Researcher: The target is the thiosulfate sulfurtransferase GlpE from Flavobacteriales, possibly a single domain of it.

Its sequence is: MLKLFFYTLLVFLQSPFIQDVNKEEVENLLDKKILILDLRTEKEFMSGNIQGSFNLDFQKSEFIDNLENLDKNNEYMIYCMSGNRSRKASLIMKSLGFKVIYHYKNGYKDWIKD

The starting design, a helical minibinder, is: MSSEAARRIRELIDRRGEGALAFVLQQQRDMLRRARRRARRSSSGRRAYASLVKSLRQALARQFPGFSDAELDEFIDDLIAED

Here is the predicted structure of the unmutated complex.
Amino acid sequence: MLKLFFYTLLVFLQSPFIQDVNKEEVENLLDKKILILDLRTEKEFMSGNIQGSFNLDFQKSEFIDNLENLDKNNEYMIYCMSGNRSRKASLIMKSLGFKVIYHYKNGYKDWIKD
Amino acid sequence: MSSEAARRIRELIDRRGEGALAFVLQQQRDMLRRARRRARRSSSGRRAYASLVKSLRQALARQFPGFSDAELDEFIDDLIAED
Repeated sequence: MLKLFFYTLLVFLQSPFIQDVNKEEVENLLDKKILILDLRTEKEFMSGNIQGSFNLDFQKSEFIDNLENLDKNNEYMIYCMSGNRSRKASLIMKSLGFKVIYHYKNGYKDWIKD
Repeated sequence: MSSEAARRIRELIDRRGEGALAFVLQQQRDMLRRARRRARRSSSGRRAYASLVKSLRQALARQFPGFSDAELDEFIDDLIAED
């Protein structure tokens, strides 16, 4: 009982969370005032991106430093091409204390599919 | 030569404490400057630059719904003109 209470408290008070979102949910997020981060390379971003996203390249050496310049209390949506880079980034952001992370795990590949 | 709209948007970013937005705009500034240079040399570069500007305008419209596309474009021009 005490261990369960402690775990429950940690989840509600300390833990940021990652929420996977599908394409329709992304479309609803576009109506909100949240920052959408495209974690792909600059070349990928310039070839096409989700409208209103900002490029923050996961593979650059300064990626962690760039995250430290973001307000961790804001809500963010993150994506890459197919989910691999953005899954890793979501775990890093969670460990850094980002409160709310929407992860478009199917990525830009899914966005452009129709 | 900063427009009134560009000055208003900068003031809103500062006043609202939008440090995250300000930071991501600064990160994209160098990308926008590089794309503008490529646009001078090729039609594919011009299309890429136009697409990038359109995407940024739409991001700014979400953040600043009271500004027209022309006003947002003035801000974008101001953002990438600073050397």

Where does it sit?

Modeller: On a patch of loops, helices and strands around target Phe54, which binder Leu21, Val24, Leu25, Gln28 and Ala59 surround. Binder Met31 lies against target Phe45 and Met46, while binder Arg62 hydrogen-bonds to the target's backbone. All structures here are computed, and every statement about binding is a prediction from a modelled interface, not a measurement.

Researcher: Each trial starts from the incumbent, the best design so far. What does glutamine 58 to arginine, in binder helix 3, do?

Modeller: It is predicted to be tolerated. Glutamine rests against target Gln51, and arginine also reaches target Gly52, to no evident benefit. The starting design remains the incumbent.

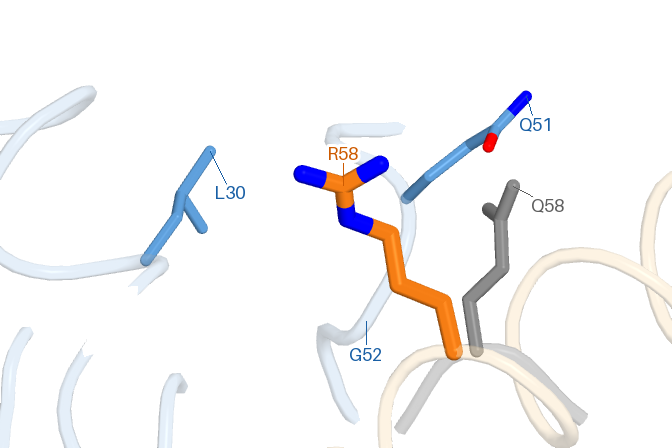
Glutamine 58 to arginine, old side chain gray and new orange, with target Leu30, Gln51 and Gly52 in blue. These views use one predicted model apiece and draw its polar contacts as dashes; a bond that most other predictions lack is treated as absent in the text.

Researcher: And phenylalanine 23 to leucine, in helix 2?

Modeller: A large predicted loss. The ring spans target Asn66 and Asn69, whereas leucine meets only Asn66. A broad, flat side chain probably covers this surface better.

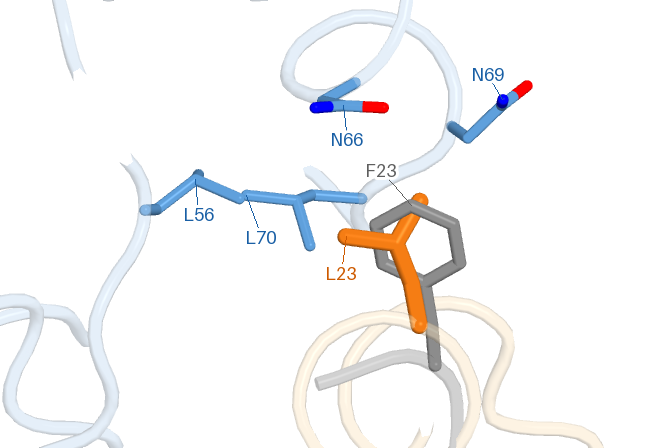
Phenylalanine 23 to leucine, beside target Asn66 and Asn69.

Researcher: What about serine 55 to threonine, in helix 3?

Modeller: Predicted binding is about the same. Threonine's hydroxyl preserves the hydrogen bond to target Asn49, while serine's bond to the backbone of target Gly52 gives way to packing. Serine stays.

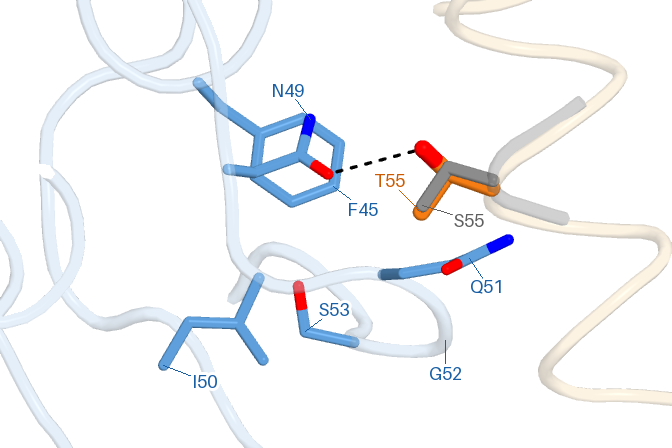
Serine 55 to threonine, near target Asn49 and Gly52.

Researcher: Alanine 20 to glutamate, in helix 2?

Modeller: That is predicted to diminish binding. Alanine touches target Leu70. Glutamate adds contact with target Leu35 and a hydrogen bond to target Asn74, but approaches the target's negatively charged Asp71. Repulsion or bulk may outweigh the additions.

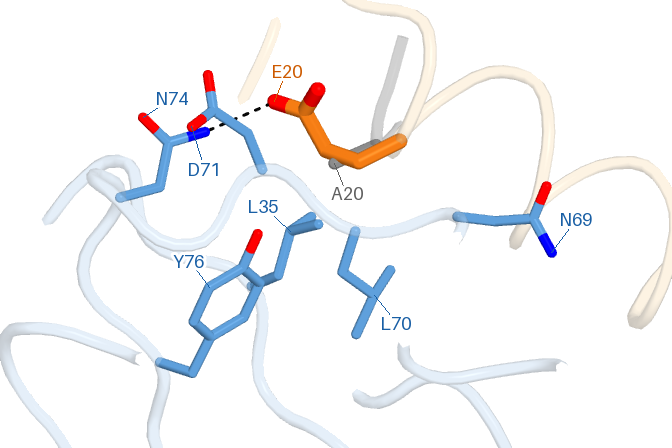
Alanine 20 to glutamate, with target Leu35, Leu70, Asp71 and Asn74.

Researcher: Suppose arginine 16 to glutamate, in helix 1, comes with arginine 62 to glutamine, in helix 3?

Modeller: The predicted loss is large, and the variant cannot be placed reliably on the target. Originally, binder Arg16 sits near the like-charged target Lys33, and binder Arg62 bonds to the backbone of target Leu30, Lys32, Ile34 and Gly52. The shorter glutamine probably cannot reproduce that network, though neither mutation is tested alone.

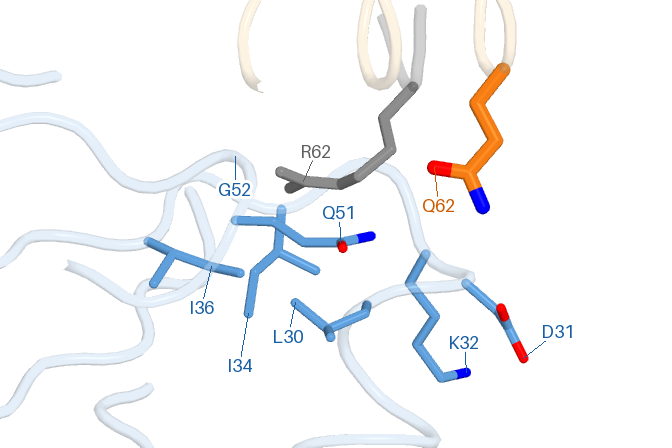
Arginine 62 to glutamine, overlaid on the earlier design's pose, with target Leu30, Lys32, Ile34 and Gly52.

Researcher: How about glutamine 28 to phenylalanine, in helix 2, with serine 55 to glutamine?

Modeller: This pair is predicted to bind much more weakly. The new ring keeps target Phe54 and adds target Phe45, which binder Leu52 stops touching. Binder Gln55 still bonds to target Asn49, but no longer to target Gly52. Two enlarged side chains may crowd this region.

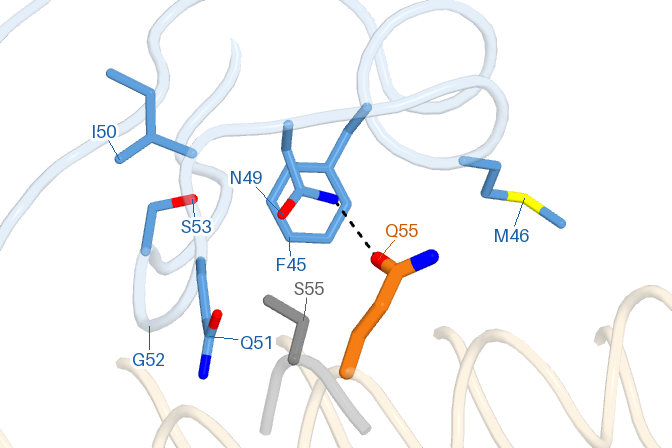
Serine 55 to glutamine, near target Phe45, Asn49 and Gly52.

Researcher: And glutamate 18 to isoleucine, in a loop, with leucine 25 to methionine, in helix 2?

Modeller: They are predicted to be very damaging. Glutamate only brushes target Lys33, and isoleucine finds no lasting partner. Methionine meets target Phe54 as leucine does, and binder Gln58 gains a hydrogen bond to target Gln51. These contacts do not explain the loss.

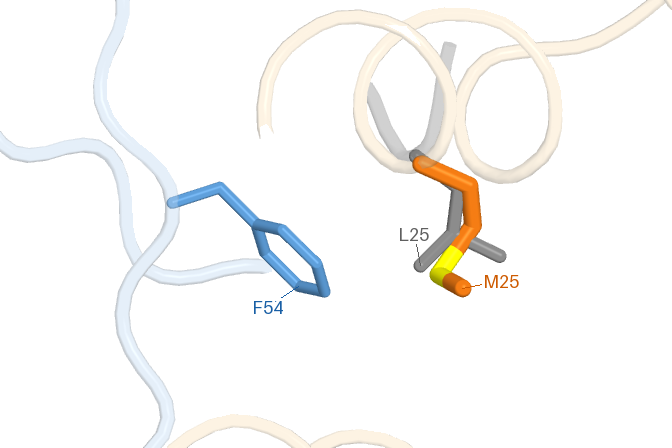
Leucine 25 to methionine, beside target Phe54.

Researcher: Within helix 3, what of leucine 52 to histidine plus alanine 59 to isoleucine?

Modeller: A predicted loss. Histidine trades leucine's contact with target Phe45 for hydrogen bonds to the target's Met46 backbone and Asn49. Isoleucine keeps alanine's partners, target Gly52 and Phe54. However, binder Ser55 loses target Asn49 and binder Met31 loses target Asn55, so the bulkier pair may disturb the surrounding fit.

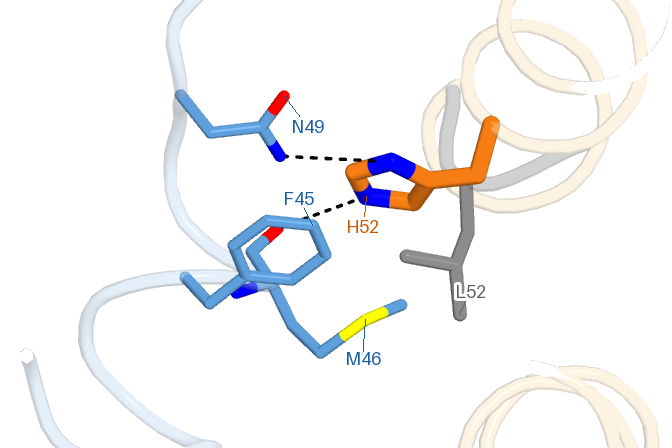
Leucine 52 to histidine, with target Phe45, Met46 and Asn49.

Researcher: Glutamine 63 to phenylalanine, further along helix 3?

Modeller: It is predicted to boost binding. Glutamine touches only target Lys33, while the ring extends across target Ile34 and Leu35 too, probably burying nonpolar surface that an amide covers poorly. This becomes the incumbent.

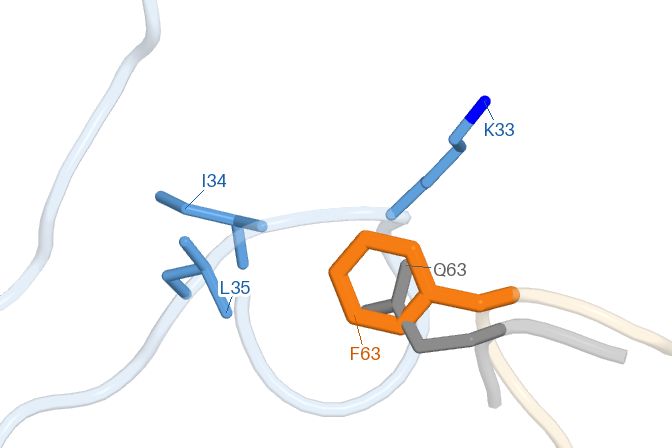
Glutamine 63 to phenylalanine, against target Lys33, Ile34 and Leu35.

Researcher: On that background, glutamate 18 to leucine with alanine 59 to asparagine?

Modeller: Binding is predicted to diminish sharply. In this incumbent, binder Glu18 forms a salt bridge with target Lys33, which leucine cannot replace. Asparagine adds hydrogen bonds to the backbone of target Gly52 and Ser53, but binder Arg62 stops packing against target Leu30. Lost charge pairing or crowding could be responsible.

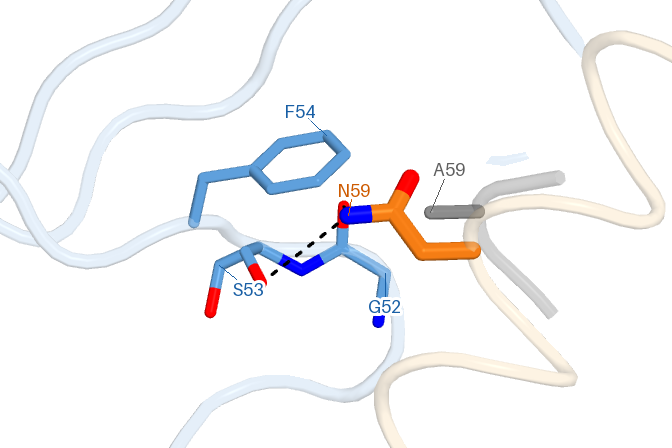
Alanine 59 to asparagine, with target Gly52, Ser53 and Phe54.

Researcher: What does leucine 25 to asparagine do alone?

Modeller: It brings a large predicted loss. Both residues merely graze target Phe54 here, but binder Leu21 loses its contact with that ring. Leucine's shape may therefore support the neighbouring side chains that form the interface.

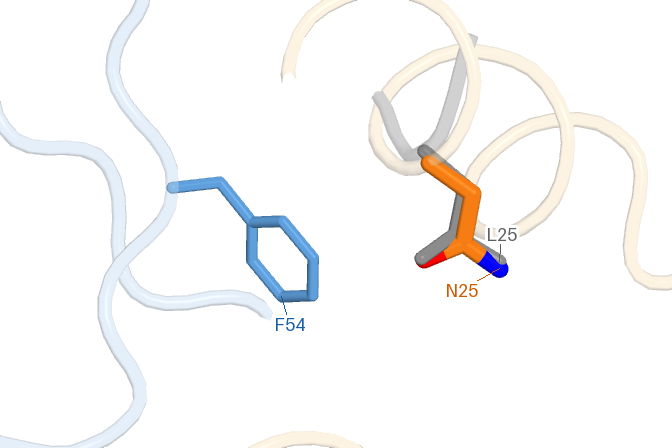
Leucine 25 to asparagine, near target Phe54.

Researcher: And phenylalanine 23 to tyrosine?

Modeller: That is predicted to be tolerated, and the incumbent stands. Tyrosine still covers target Asn66 and Asn69, adding a hydrogen bond to the former and contact with target Leu70. Alongside the leucine trial, this suggests the ring matters more than the extra bond.

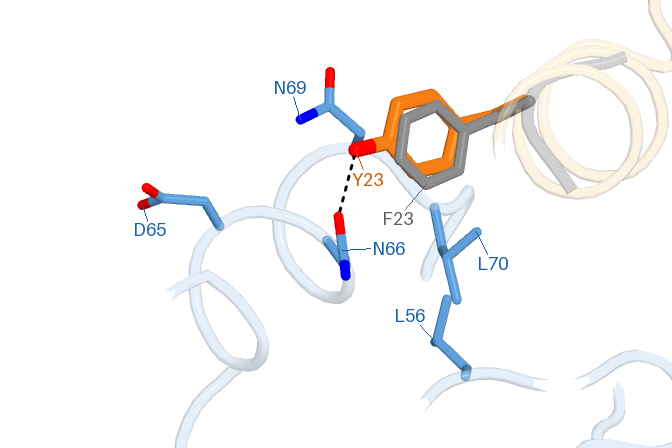
Phenylalanine 23 to tyrosine, with target Asn66, Asn69 and Leu70.

Researcher: How does alanine 20 to leucine fare?

Modeller: It is predicted to bind far more weakly. Leucine reaches beyond target Leu70 to the target's Leu35, Asn74 and Tyr76, but binder Leu21 loses its packing with target Phe54, as does binder Arg62 with target Leu30. Since charged and nonpolar replacements both fare worse, a small residue here probably lets the helix sit close.

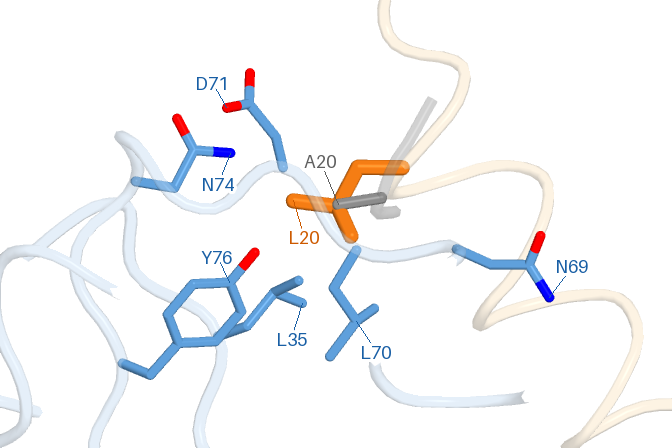
Alanine 20 to leucine, among target Leu35, Leu70, Asn74 and Tyr76.

Researcher: Glutamine 27 to lysine, in helix 2?

Modeller: A predicted gain, so lysine joins Phe63 in the incumbent. Glutamine skims target Leu56 and Asn66, whereas lysine settles against that leucine, plausibly using the hydrocarbon stretch of its side chain. The gain comes despite binder Gln28 losing a hydrogen bond to the backbone of target Asn55.

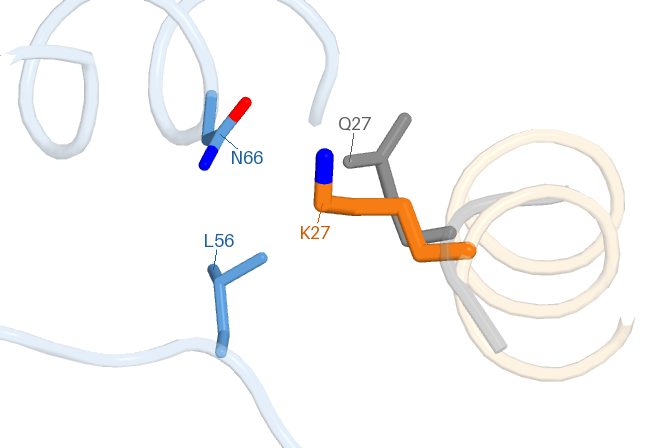
Glutamine 27 to lysine, beside target Leu56 and Asn66.

Researcher: What about glycine 19 to histidine, at the start of helix 2?

Modeller: It is predicted to be neutral and is not kept. Either residue makes only glancing contact with target Asn69, so this position seems peripheral.

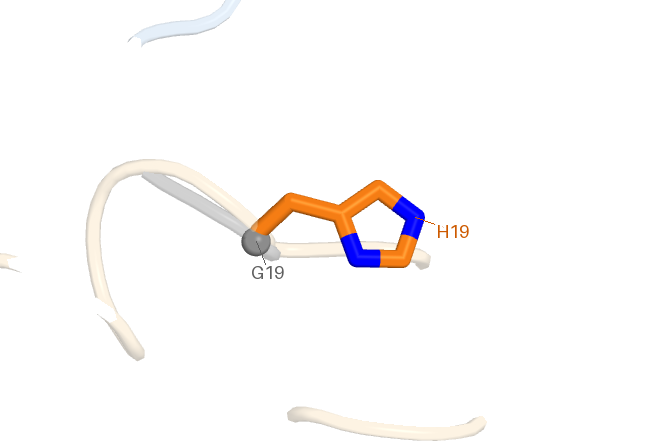
Glycine 19 to histidine, with no target residue near enough to draw.

Researcher: And glutamine 58 to histidine?

Modeller: Predicted binding hardly changes. Histidine reproduces glutamine's packing and hydrogen bond with target Gln51. As with arginine, another polar side chain seems to serve equally well, and glutamine stays.

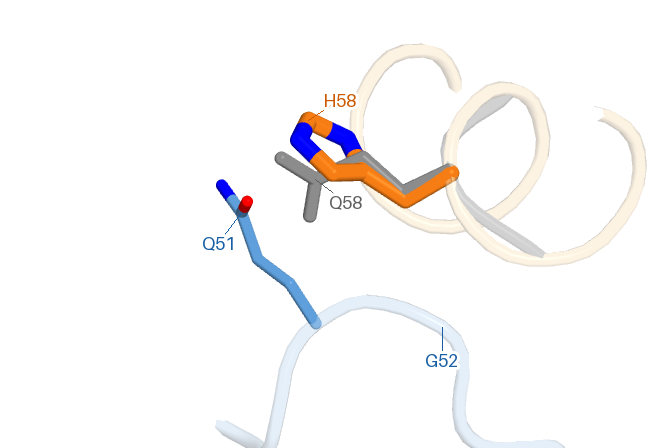
Glutamine 58 to histidine, near target Gln51 and Gly52.

Researcher: What happens with leucine 52 to glycine and serine 55 to alanine together?

Modeller: The pair is predicted to be advantageous, and both enter the incumbent. Glycine gives up most of leucine's contact with target Phe45 and Met46. Alanine sheds serine's hydrogen bonds to target Asn49 and Gly52 and rests against target Phe45. Meanwhile, binder Gln28, Ser51 and Arg62 gain hydrogen bonds to the backbone of target Asn55, Met46 and Leu30, respectively.

Some contacts lapse, including the salt bridge from binder Glu18 to target Lys33. Smaller side chains may let helix 3 settle more snugly, but neither mutation can take the credit alone.

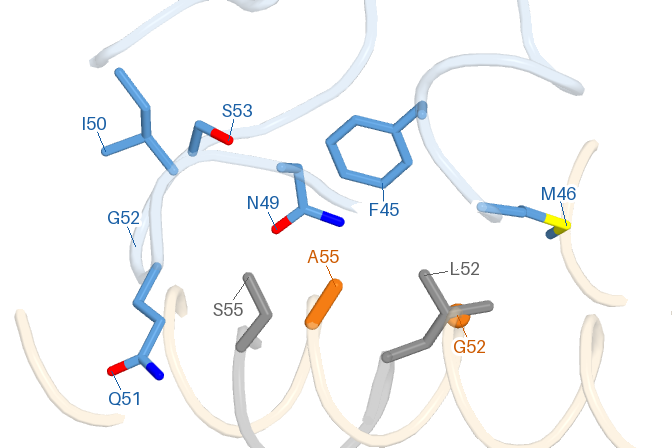
Serine 55 to alanine and leucine 52 to glycine, with target Phe45, Met46, Asn49 and Gly52.

Researcher: Arginine 38 to glutamate, in helix 2?

Modeller: The reversal is predicted to be tolerated. Arginine forms a salt bridge with target Glu42, while glutamate has no consistent target contact. The bridge appears dispensable, perhaps because binder Arg34 also pairs with that residue. The incumbent is unchanged.

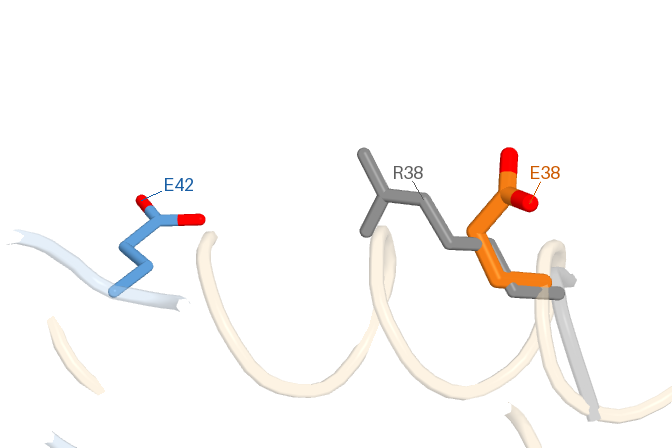
Arginine 38 to glutamate, near target Glu42.

Researcher: Which design is best overall?

Modeller: The one combining glutamine 27 to lysine, leucine 52 to glycine, serine 55 to alanine and glutamine 63 to phenylalanine. It is predicted to bind far more tightly than the start, with a confidently modelled interface.

Its sequence is: MSSEAARRIRELIDRRGEGALAFVLQKQRDMLRRARRRARRSSSGRRAYASGVKALRQALARFFPGFSDAELDEFIDDLIAED

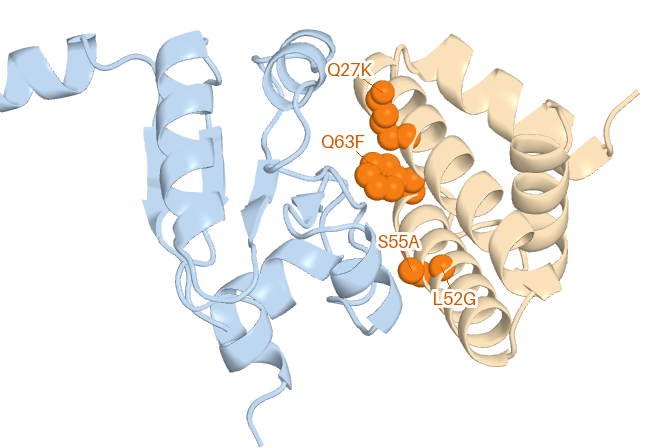
The final complex, target pale blue and binder pale orange, with changed side chains as orange spheres.

Researcher: So what does this target want from a binder?

Modeller: The predictions favor a largely nonpolar cradle for target Phe54, built from binder Leu21, Val24, Gln28, Leu56 and Ala59, with Leu25 apparently in support. Around it, they favor aromatic rings at binder positions 23 and 63, lysine at 27, and the small pair of glycine 52 and alanine 55. The best design also retains Arg62 for bonding to the target's backbone, Met31 against target Phe45 and Met46, and Arg34 opposite target Glu42.

Binder positions 19, 38 and 58 accept the substitutions tried. The predictions argue against enlarging binder Ala20, removing the ring at 23 or making 25 polar. Replacing binder Glu18 or Arg62, or enlarging Ala59, also looks risky, though that evidence comes only from paired mutations. On this surface, added contacts seem to help only when the binder still fits around target Phe54.